Scientist: The target is an Asp23/Gls24 family protein from Actinophytocola, and the binder is a nanobody of 123 residues.

Target sequence: MTAATDLVHDLLAALAGVPGLRPATPVATGRAPWGWNRDAMAIDLNPAVSRGADAGHTVVVRVVATQLPLPPLVRRAEQALSAVLATSELPVTRLRLEVTDLDGAAFA

Starting nanobody: EVQLVESGGGVVQPGGSLRLSCAASGFTFSRTIMYWYRQAAGIERELIASINSGGRANYVDSVKGRFTISRDNSENTMYLQMNSLRAEDTGLYYCASLDSEIDLNGGSVKDYWGQGTLVTVSS

This is the structural model for those sequences.
Amino acid sequence: MTAATDLVHDLLAALAGVPGLRPATPVATGRAPWGWNRDAMAIDLNPAVSRGADAGHTVVVRVVATQLPLPPLVRRAEQALSAVLATSELPVTRLRLEVTDLDGAAFA
Amino acid sequence: EVQLVESGGGVVQPGGSLRLSCAASGFTFSRTIMYWYRQAAGIERELIASINSGGRANYVDSVKGRFTISRDNSENTMYLQMNSLRAEDTGLYYCASLDSEIDLNGGSVKDYWGQGTLVTVSS
């Protein structure tokens, strides 16, 4: 609970340090509920599927790219997110970074 | 295992048309933004088009109006229709998914590219 909440916060903070990417969140037209960060919807913490196999979580981080070129941008995000996961109290064994869209601004 | 396999390249005269295909497997194609890149000899790969999971396309200016990207999520296939081809369109055409997956115990990093299909535009 607390470890998972802290991890999501730290992942969002690391992502914010990578210019050209933003969390892939639904468009919001109103205020989020108290203490709820809409950007946290871009992050899934999926526990291990099988017992005795891979014991850690798979973390999925979904982003929209606002700049090109993509390969160095993705690499910077991977590095920043992996650094957070390396110190996480929650056991994480896989990181998946998904680019769900390019913002039209990337093509300006 | 992720695989991306391009096909449909060939030799065509200026003004001609070609249709490229990218067959994808080993990932959830229907949720993944997909890309076409091209590479002329001695130049870095350049992005030319993207298509998101819902079918929204983006193009660089040099191909806009001549190329159309599309996808068939039921067949896990992406296409590039190339019309009004020019000599400067000659190159290797790659499809890509730039989602990344890292096994934190094993330390691997994966970018997913196809092998490329050659398009030659010459008279």

Where on the target does the nanobody sit?

Colleague: On a patch formed by the target's strand from R94 to V99, the loops at either end, and nearby helix residues such as L70, E78 and F107. Numbering runs sequentially along each chain and follows no antibody scheme. All structures and binding effects here are computed predictions, and none is a measurement.

Scientist: Call the best design so far the baseline. How does a mutant with S50G and Y59P in CDR2 and D111Y in CDR3 compare with the start?

Colleague: The modelled interaction gets weaker. Binder S50 rests against target L102, while binder Y59 grazes target F107 and binder D111 has no steady partner. The mutant cannot be placed reliably, and the blame cannot be assigned to any one change.

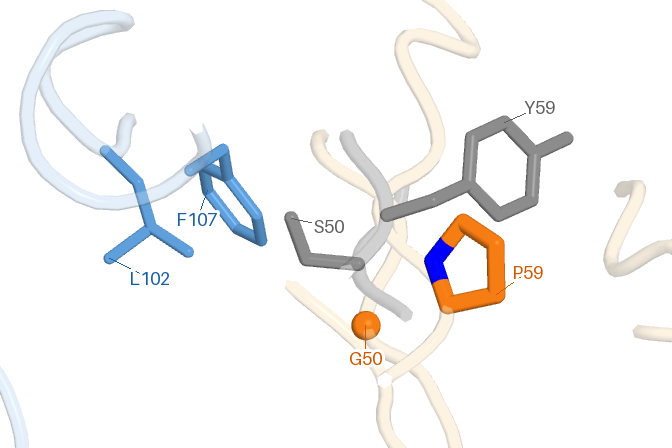
Binder changes S50G and Y59P near target L102 and F107, with old side chains gray, new ones orange and target residues blue. These views use one predicted model apiece and draw its polar contacts as dashes; the text counts only contacts that most of the models share.

Scientist: What about R31F and I33V in CDR1, with D99G in CDR3?

Colleague: That set is predicted to be harmful. Binder R31 has no lasting contact, but I33 lies against target V99, T100 and D101. Binder D99 forms a salt bridge with target R96 and a hydrogen bond to the target's V99 backbone. Trimming those two side chains may remove support, though the mutant's position is too uncertain to tell.

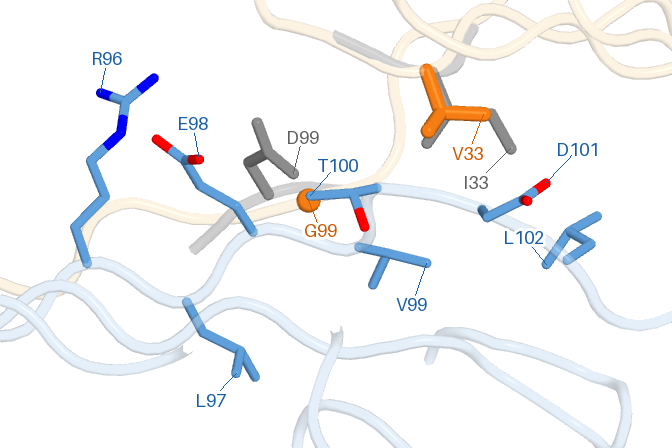
Binder changes I33V and D99G beside target R96 through L102.

Scientist: And R56L in CDR2, together with L98D and D99S in CDR3?

Colleague: The modelled interaction weakens, and no dependable arrangement emerges. In the baseline, binder R56 pairs with the charge of target D101 and bonds to the backbone of target L102, while binder L98 touches target L70. Removing charge pairs and putting an acid beside a leucine could both cost something.

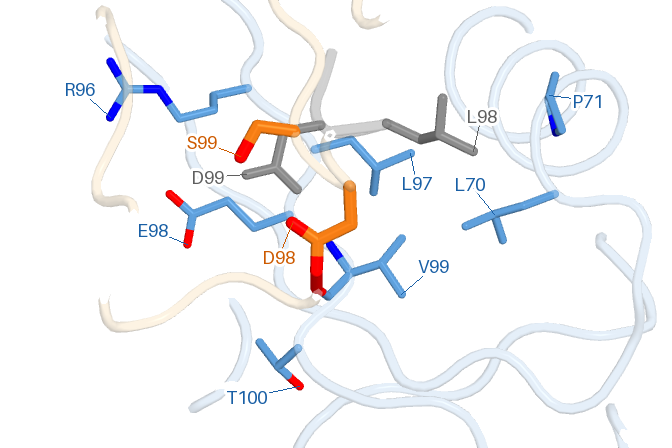
Binder changes D99S and L98D with target L70, P71 and R96 through T100.

Scientist: Suppose the only change is D99N.

Colleague: It is predicted to be harmless, with no gain, so the baseline stays. The asparagine still touches target E98 but loses the salt bridge and the backbone hydrogen bond. It also removes a negative charge from beside that glutamate, which may offset the losses.

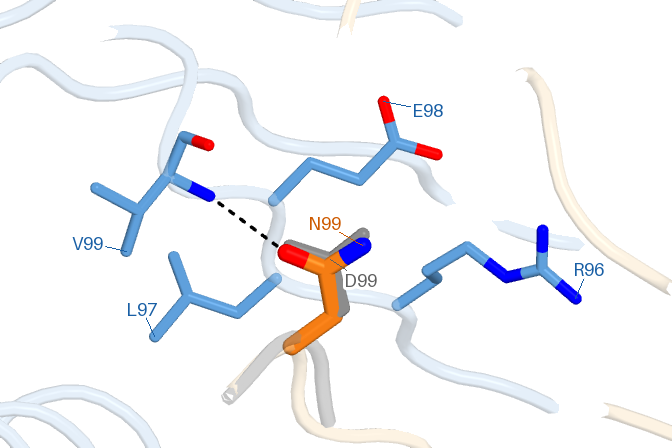
Binder change D99N beside target R96 through V99.

Scientist: How does I33F fare?

Colleague: It gives a weaker modelled interaction. Isoleucine fits against target V99 through D101, and a rigid aromatic ring may be too bulky there. That is an inference, since the mutant has no trustworthy placement.

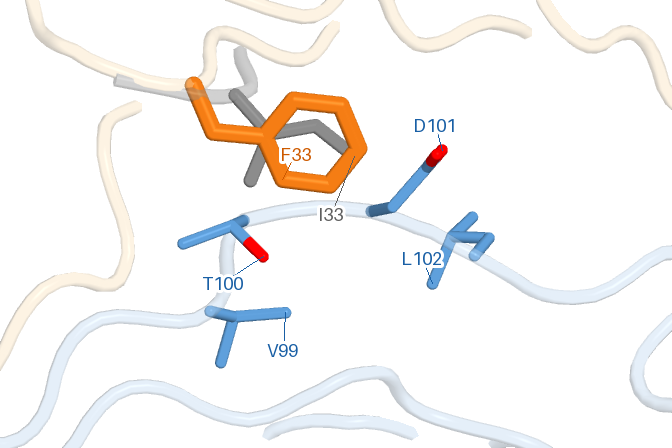
Binder change I33F with target V99 through L102.

Scientist: What happens with S50D, N52G and R56I, all in CDR2?

Colleague: Together they are predicted to be harmful, and the docking is unresolved. Target D101 normally takes a hydrogen bond from binder N52 and a salt bridge from binder R56. This mutant removes both side chains and adds an acid nearby, which plausibly suits that acidic loop poorly.

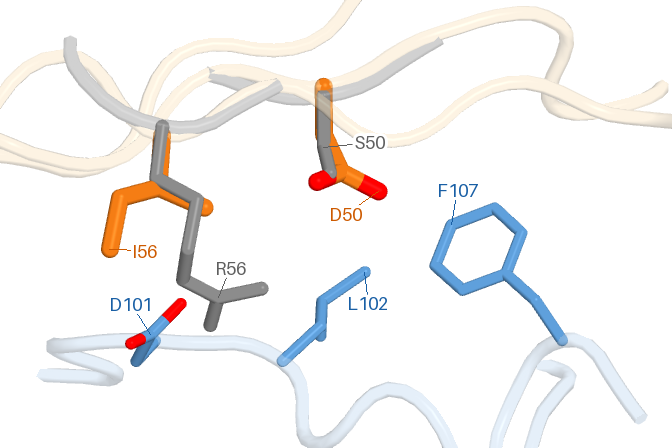
Binder changes R56I and S50D, laid onto the baseline's pose, near target D101, L102 and F107.

Scientist: Take I33L in CDR1, with I102L and V109S in CDR3.

Colleague: The modelled interaction gets stronger, and this mutant becomes the baseline. Binder L33 keeps the isoleucine's contacts and also reaches target L102. The binder's own L102 retains the backbone hydrogen bond with target L95, although packing against target E78 and L95 drops away. Binder S109 hydrogen-bonds to target E78, where valine only made contact. A hydroxyl suits a carboxylate, but the credit belongs to the three changes jointly.

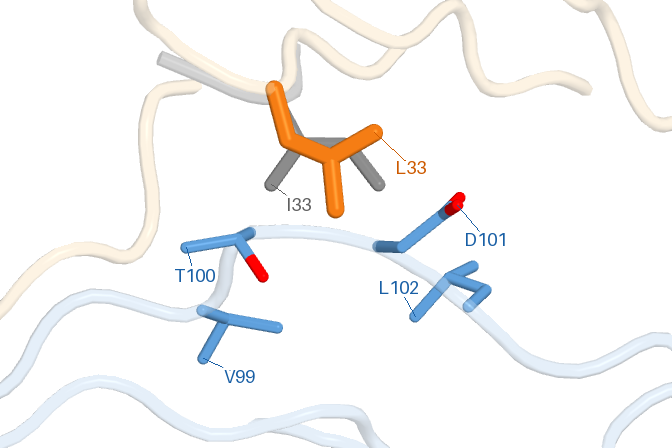
Binder change I33L with target V99, T100, D101 and L102.

Scientist: On that baseline, what does D99G do alone?

Colleague: It is predicted to be very harmful, leaving no clear binding geometry. The aspartate's contacts with target R96, E98 and V99 depend on a side chain that glycine lacks. Since asparagine is tolerated in the starting design, lost shape or added loop flexibility seems a likelier cause than lost charge.

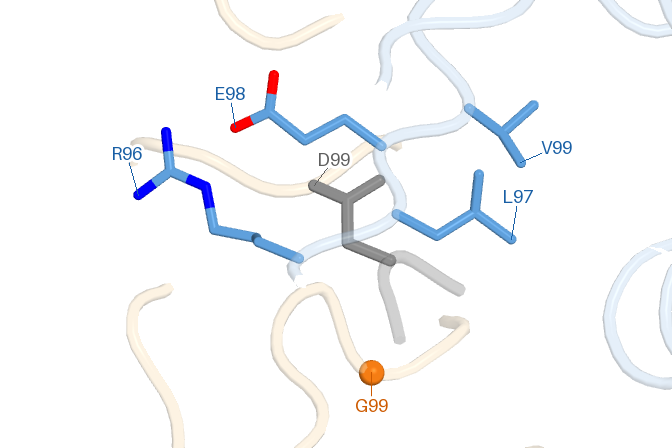
Binder change D99G beside target R96 through V99.

Scientist: And E101Q, further along CDR3?

Colleague: The modelled interaction gets much weaker. Binder E101 lies against target R96 and forms a salt bridge with it. Glutamine has nearly the same shape but no charge, so charge probably matters here, though the mutant's contacts cannot be read reliably.

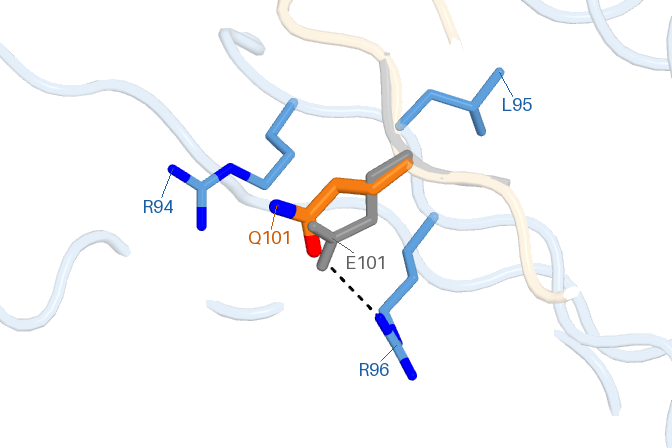
Binder change E101Q with target R94, L95 and R96.

Scientist: What does D99E do?

Colleague: That change is predicted to be strongly harmful, with no settled placement. Glutamate keeps the charge that pairs with target R96 but is one carbon longer. It may misplace that charge or crowd target E98, again suggesting that this position is sensitive to size.

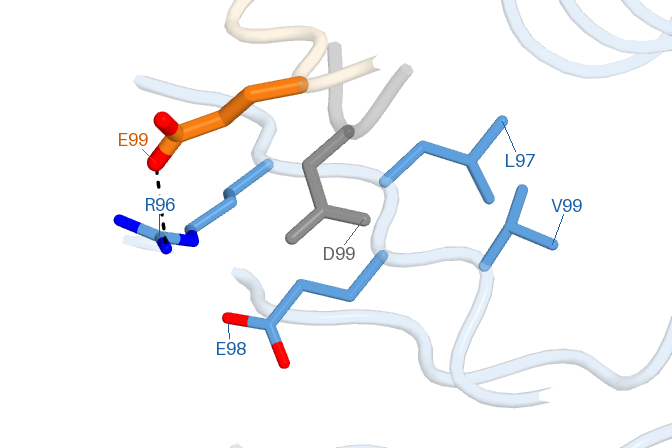
Binder change D99E beside target R96 through V99.

Scientist: How about S50M, L98E and S100L together?

Colleague: A far weaker modelled interaction results, and the complex is poorly defined. Binder S100, in CDR3, hydrogen-bonds to target E78 and pairs backbones with target L97. A leucine side chain cannot make the first of those bonds. The mutant also puts charge near target L70 and bulk near target L102 and F107, so several causes are possible.

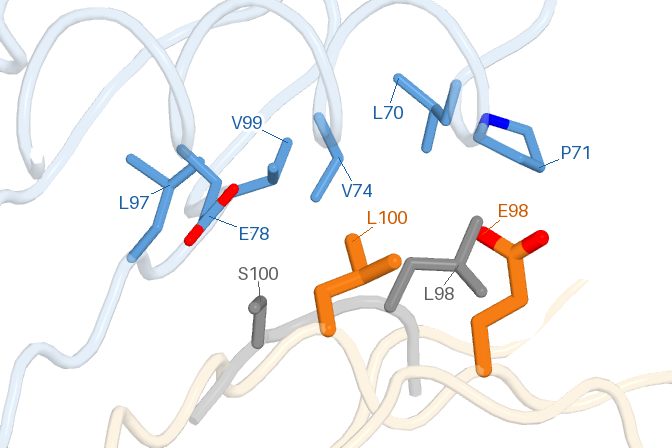
Binder changes S100L and L98E with target L70, E78, L97 and V99.

Scientist: What if the binder takes L102M?

Colleague: The modelled interaction is essentially unchanged, and the baseline keeps leucine. Both residues make the same backbone hydrogen bond with target L95. A contact through the main chain may explain why a similar side chain serves equally well.

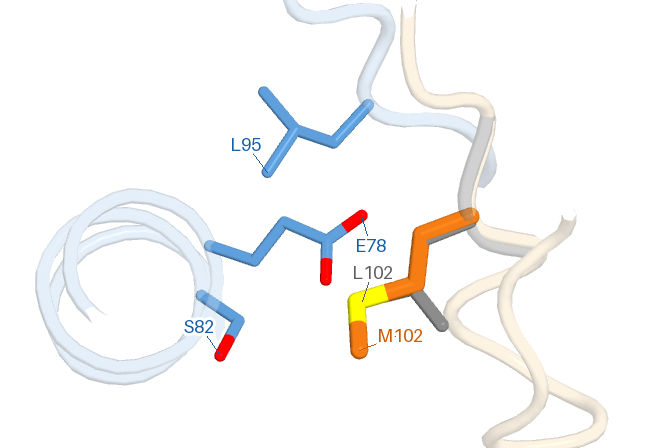
Binder change L102M with target E78, S82 and L95.

Scientist: And L104Y, also in CDR3?

Colleague: It is predicted to be harmful. Leucine nestles among target L85, V92, T93 and R94. Tyrosine keeps the backbone bond with T93 and packing with L85 and T93, but loses the other partners. Binder E101 also loses its salt bridge to target R96, while binder N58 gains a bond to the backbone of target L102. The larger ring may shift CDR3.

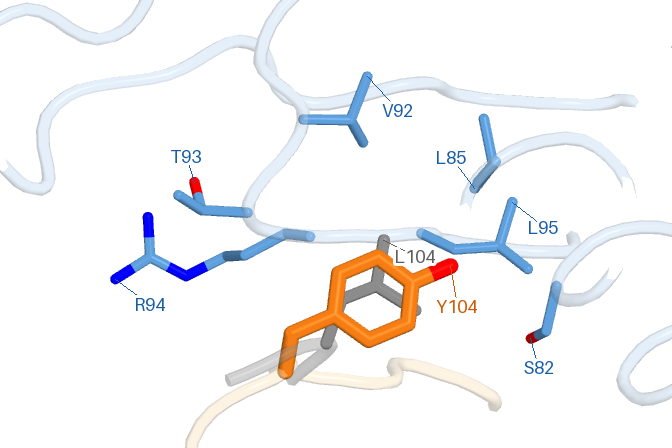
Binder change L104Y with target S82, L85 and V92 through L95.

Scientist: What comes of L98T?

Colleague: The modelled interaction becomes much weaker, and the nanobody's position is uncertain. Leucine offers target L70 a nonpolar surface. Threonine is shorter, polar and branched right beside the backbone, so it may lose that contact while distorting the start of CDR3.

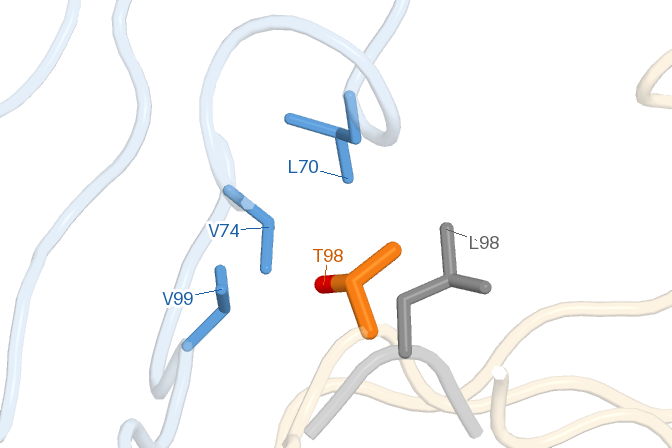
Binder change L98T with target L70, V74 and V99.

Scientist: And L98G at the same position?

Colleague: This one is predicted to be helpful, and it joins the baseline. Glycine gives up target L70 and forms a backbone-to-backbone hydrogen bond with target V99, while binder D99 loses its own bond to that residue. Binder L102 now packs against target L95, and binder L104 against target S82. Having no side chain may let the loop settle along the strand in a way threonine cannot.

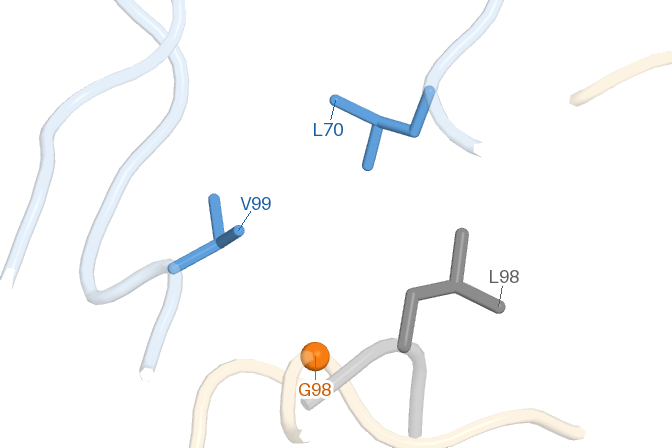
Binder change L98G with target L70 and V99.

Scientist: From there, what does Y35L in CDR1 do?

Colleague: The modelled interaction gets much stronger, making this the baseline. Tyrosine presses against target L70 and L102, whereas leucine only brushes them. The gains appear elsewhere: binder S50 packs against target L102, binder N58 bonds to that residue's backbone, and binder E101 lies against target R94. Removing the ring perhaps lets the rest of the interface seat more closely.

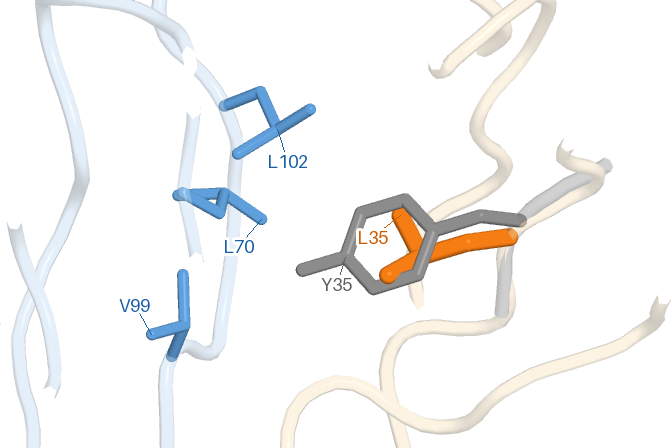
Binder change Y35L with target L70, V99 and L102.

Scientist: With L35 in the binder, what is the effect of G98L?

Colleague: Restoring leucine is predicted to be harmful. It touches target L70 and P71, binder L35 gains packing with target L70, and binder D99 regains its bond to target V99. However, glycine's backbone bond goes, along with the packing of binder L33, L102 and L104 against target L102, L95 and S82, respectively. The local gains seem to cost fit across the wider interface.

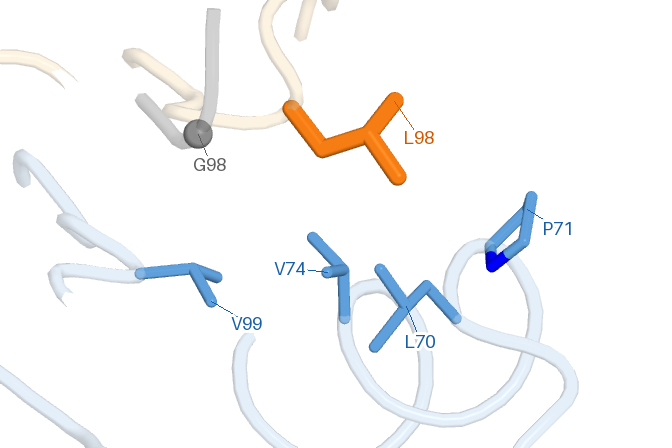
Binder change G98L with target L70, P71, V74 and V99.

Scientist: Which design is best overall?

Colleague: The one carrying I33L, Y35L, L98G, I102L and V109S. Its modelled interaction is far stronger than the starting design's, and its interface is predicted with confidence.

Final nanobody: EVQLVESGGGVVQPGGSLRLSCAASGFTFSRTLMLWYRQAAGIERELIASINSGGRANYVDSVKGRFTISRDNSENTMYLQMNSLRAEDTGLYYCASGDSELDLNGGSSKDYWGQGTLVTVSS

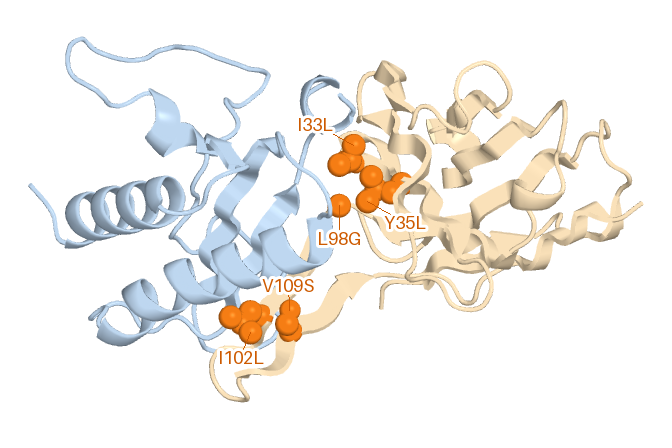
The final complex, with the target pale blue, the binder pale orange and side chains that differ from the start as orange spheres.

Scientist: So what does this target want from a binder?

Colleague: The predictions favor a CDR3 that follows the target's strand, with binder G98, S100, L102 and L104 pairing backbones with target V99, L97, L95 and T93, respectively. Along that binder loop, they favor glycine at 98, aspartate or the similarly sized asparagine at 99, an acid at 101 for target R94 and R96, leucine or methionine at 102, and leucine at 104. Binder serines at 100 and 109 offer hydroxyls to target E78, and binder D111 pairs with target R75, though none of these is tested alone.

Outside CDR3, they favor leucines at binder 33 and 35, with clearer evidence for 35. Binder N52 and R56 supply polar partners for target D101, binder S50 meets target L102, and binder L47, N58 and V60 cover target F107. They argue against aromatic bulk at binder 33, 35 and 104, threonine at 98, glycine or glutamate at 99, and removing the charge at 101.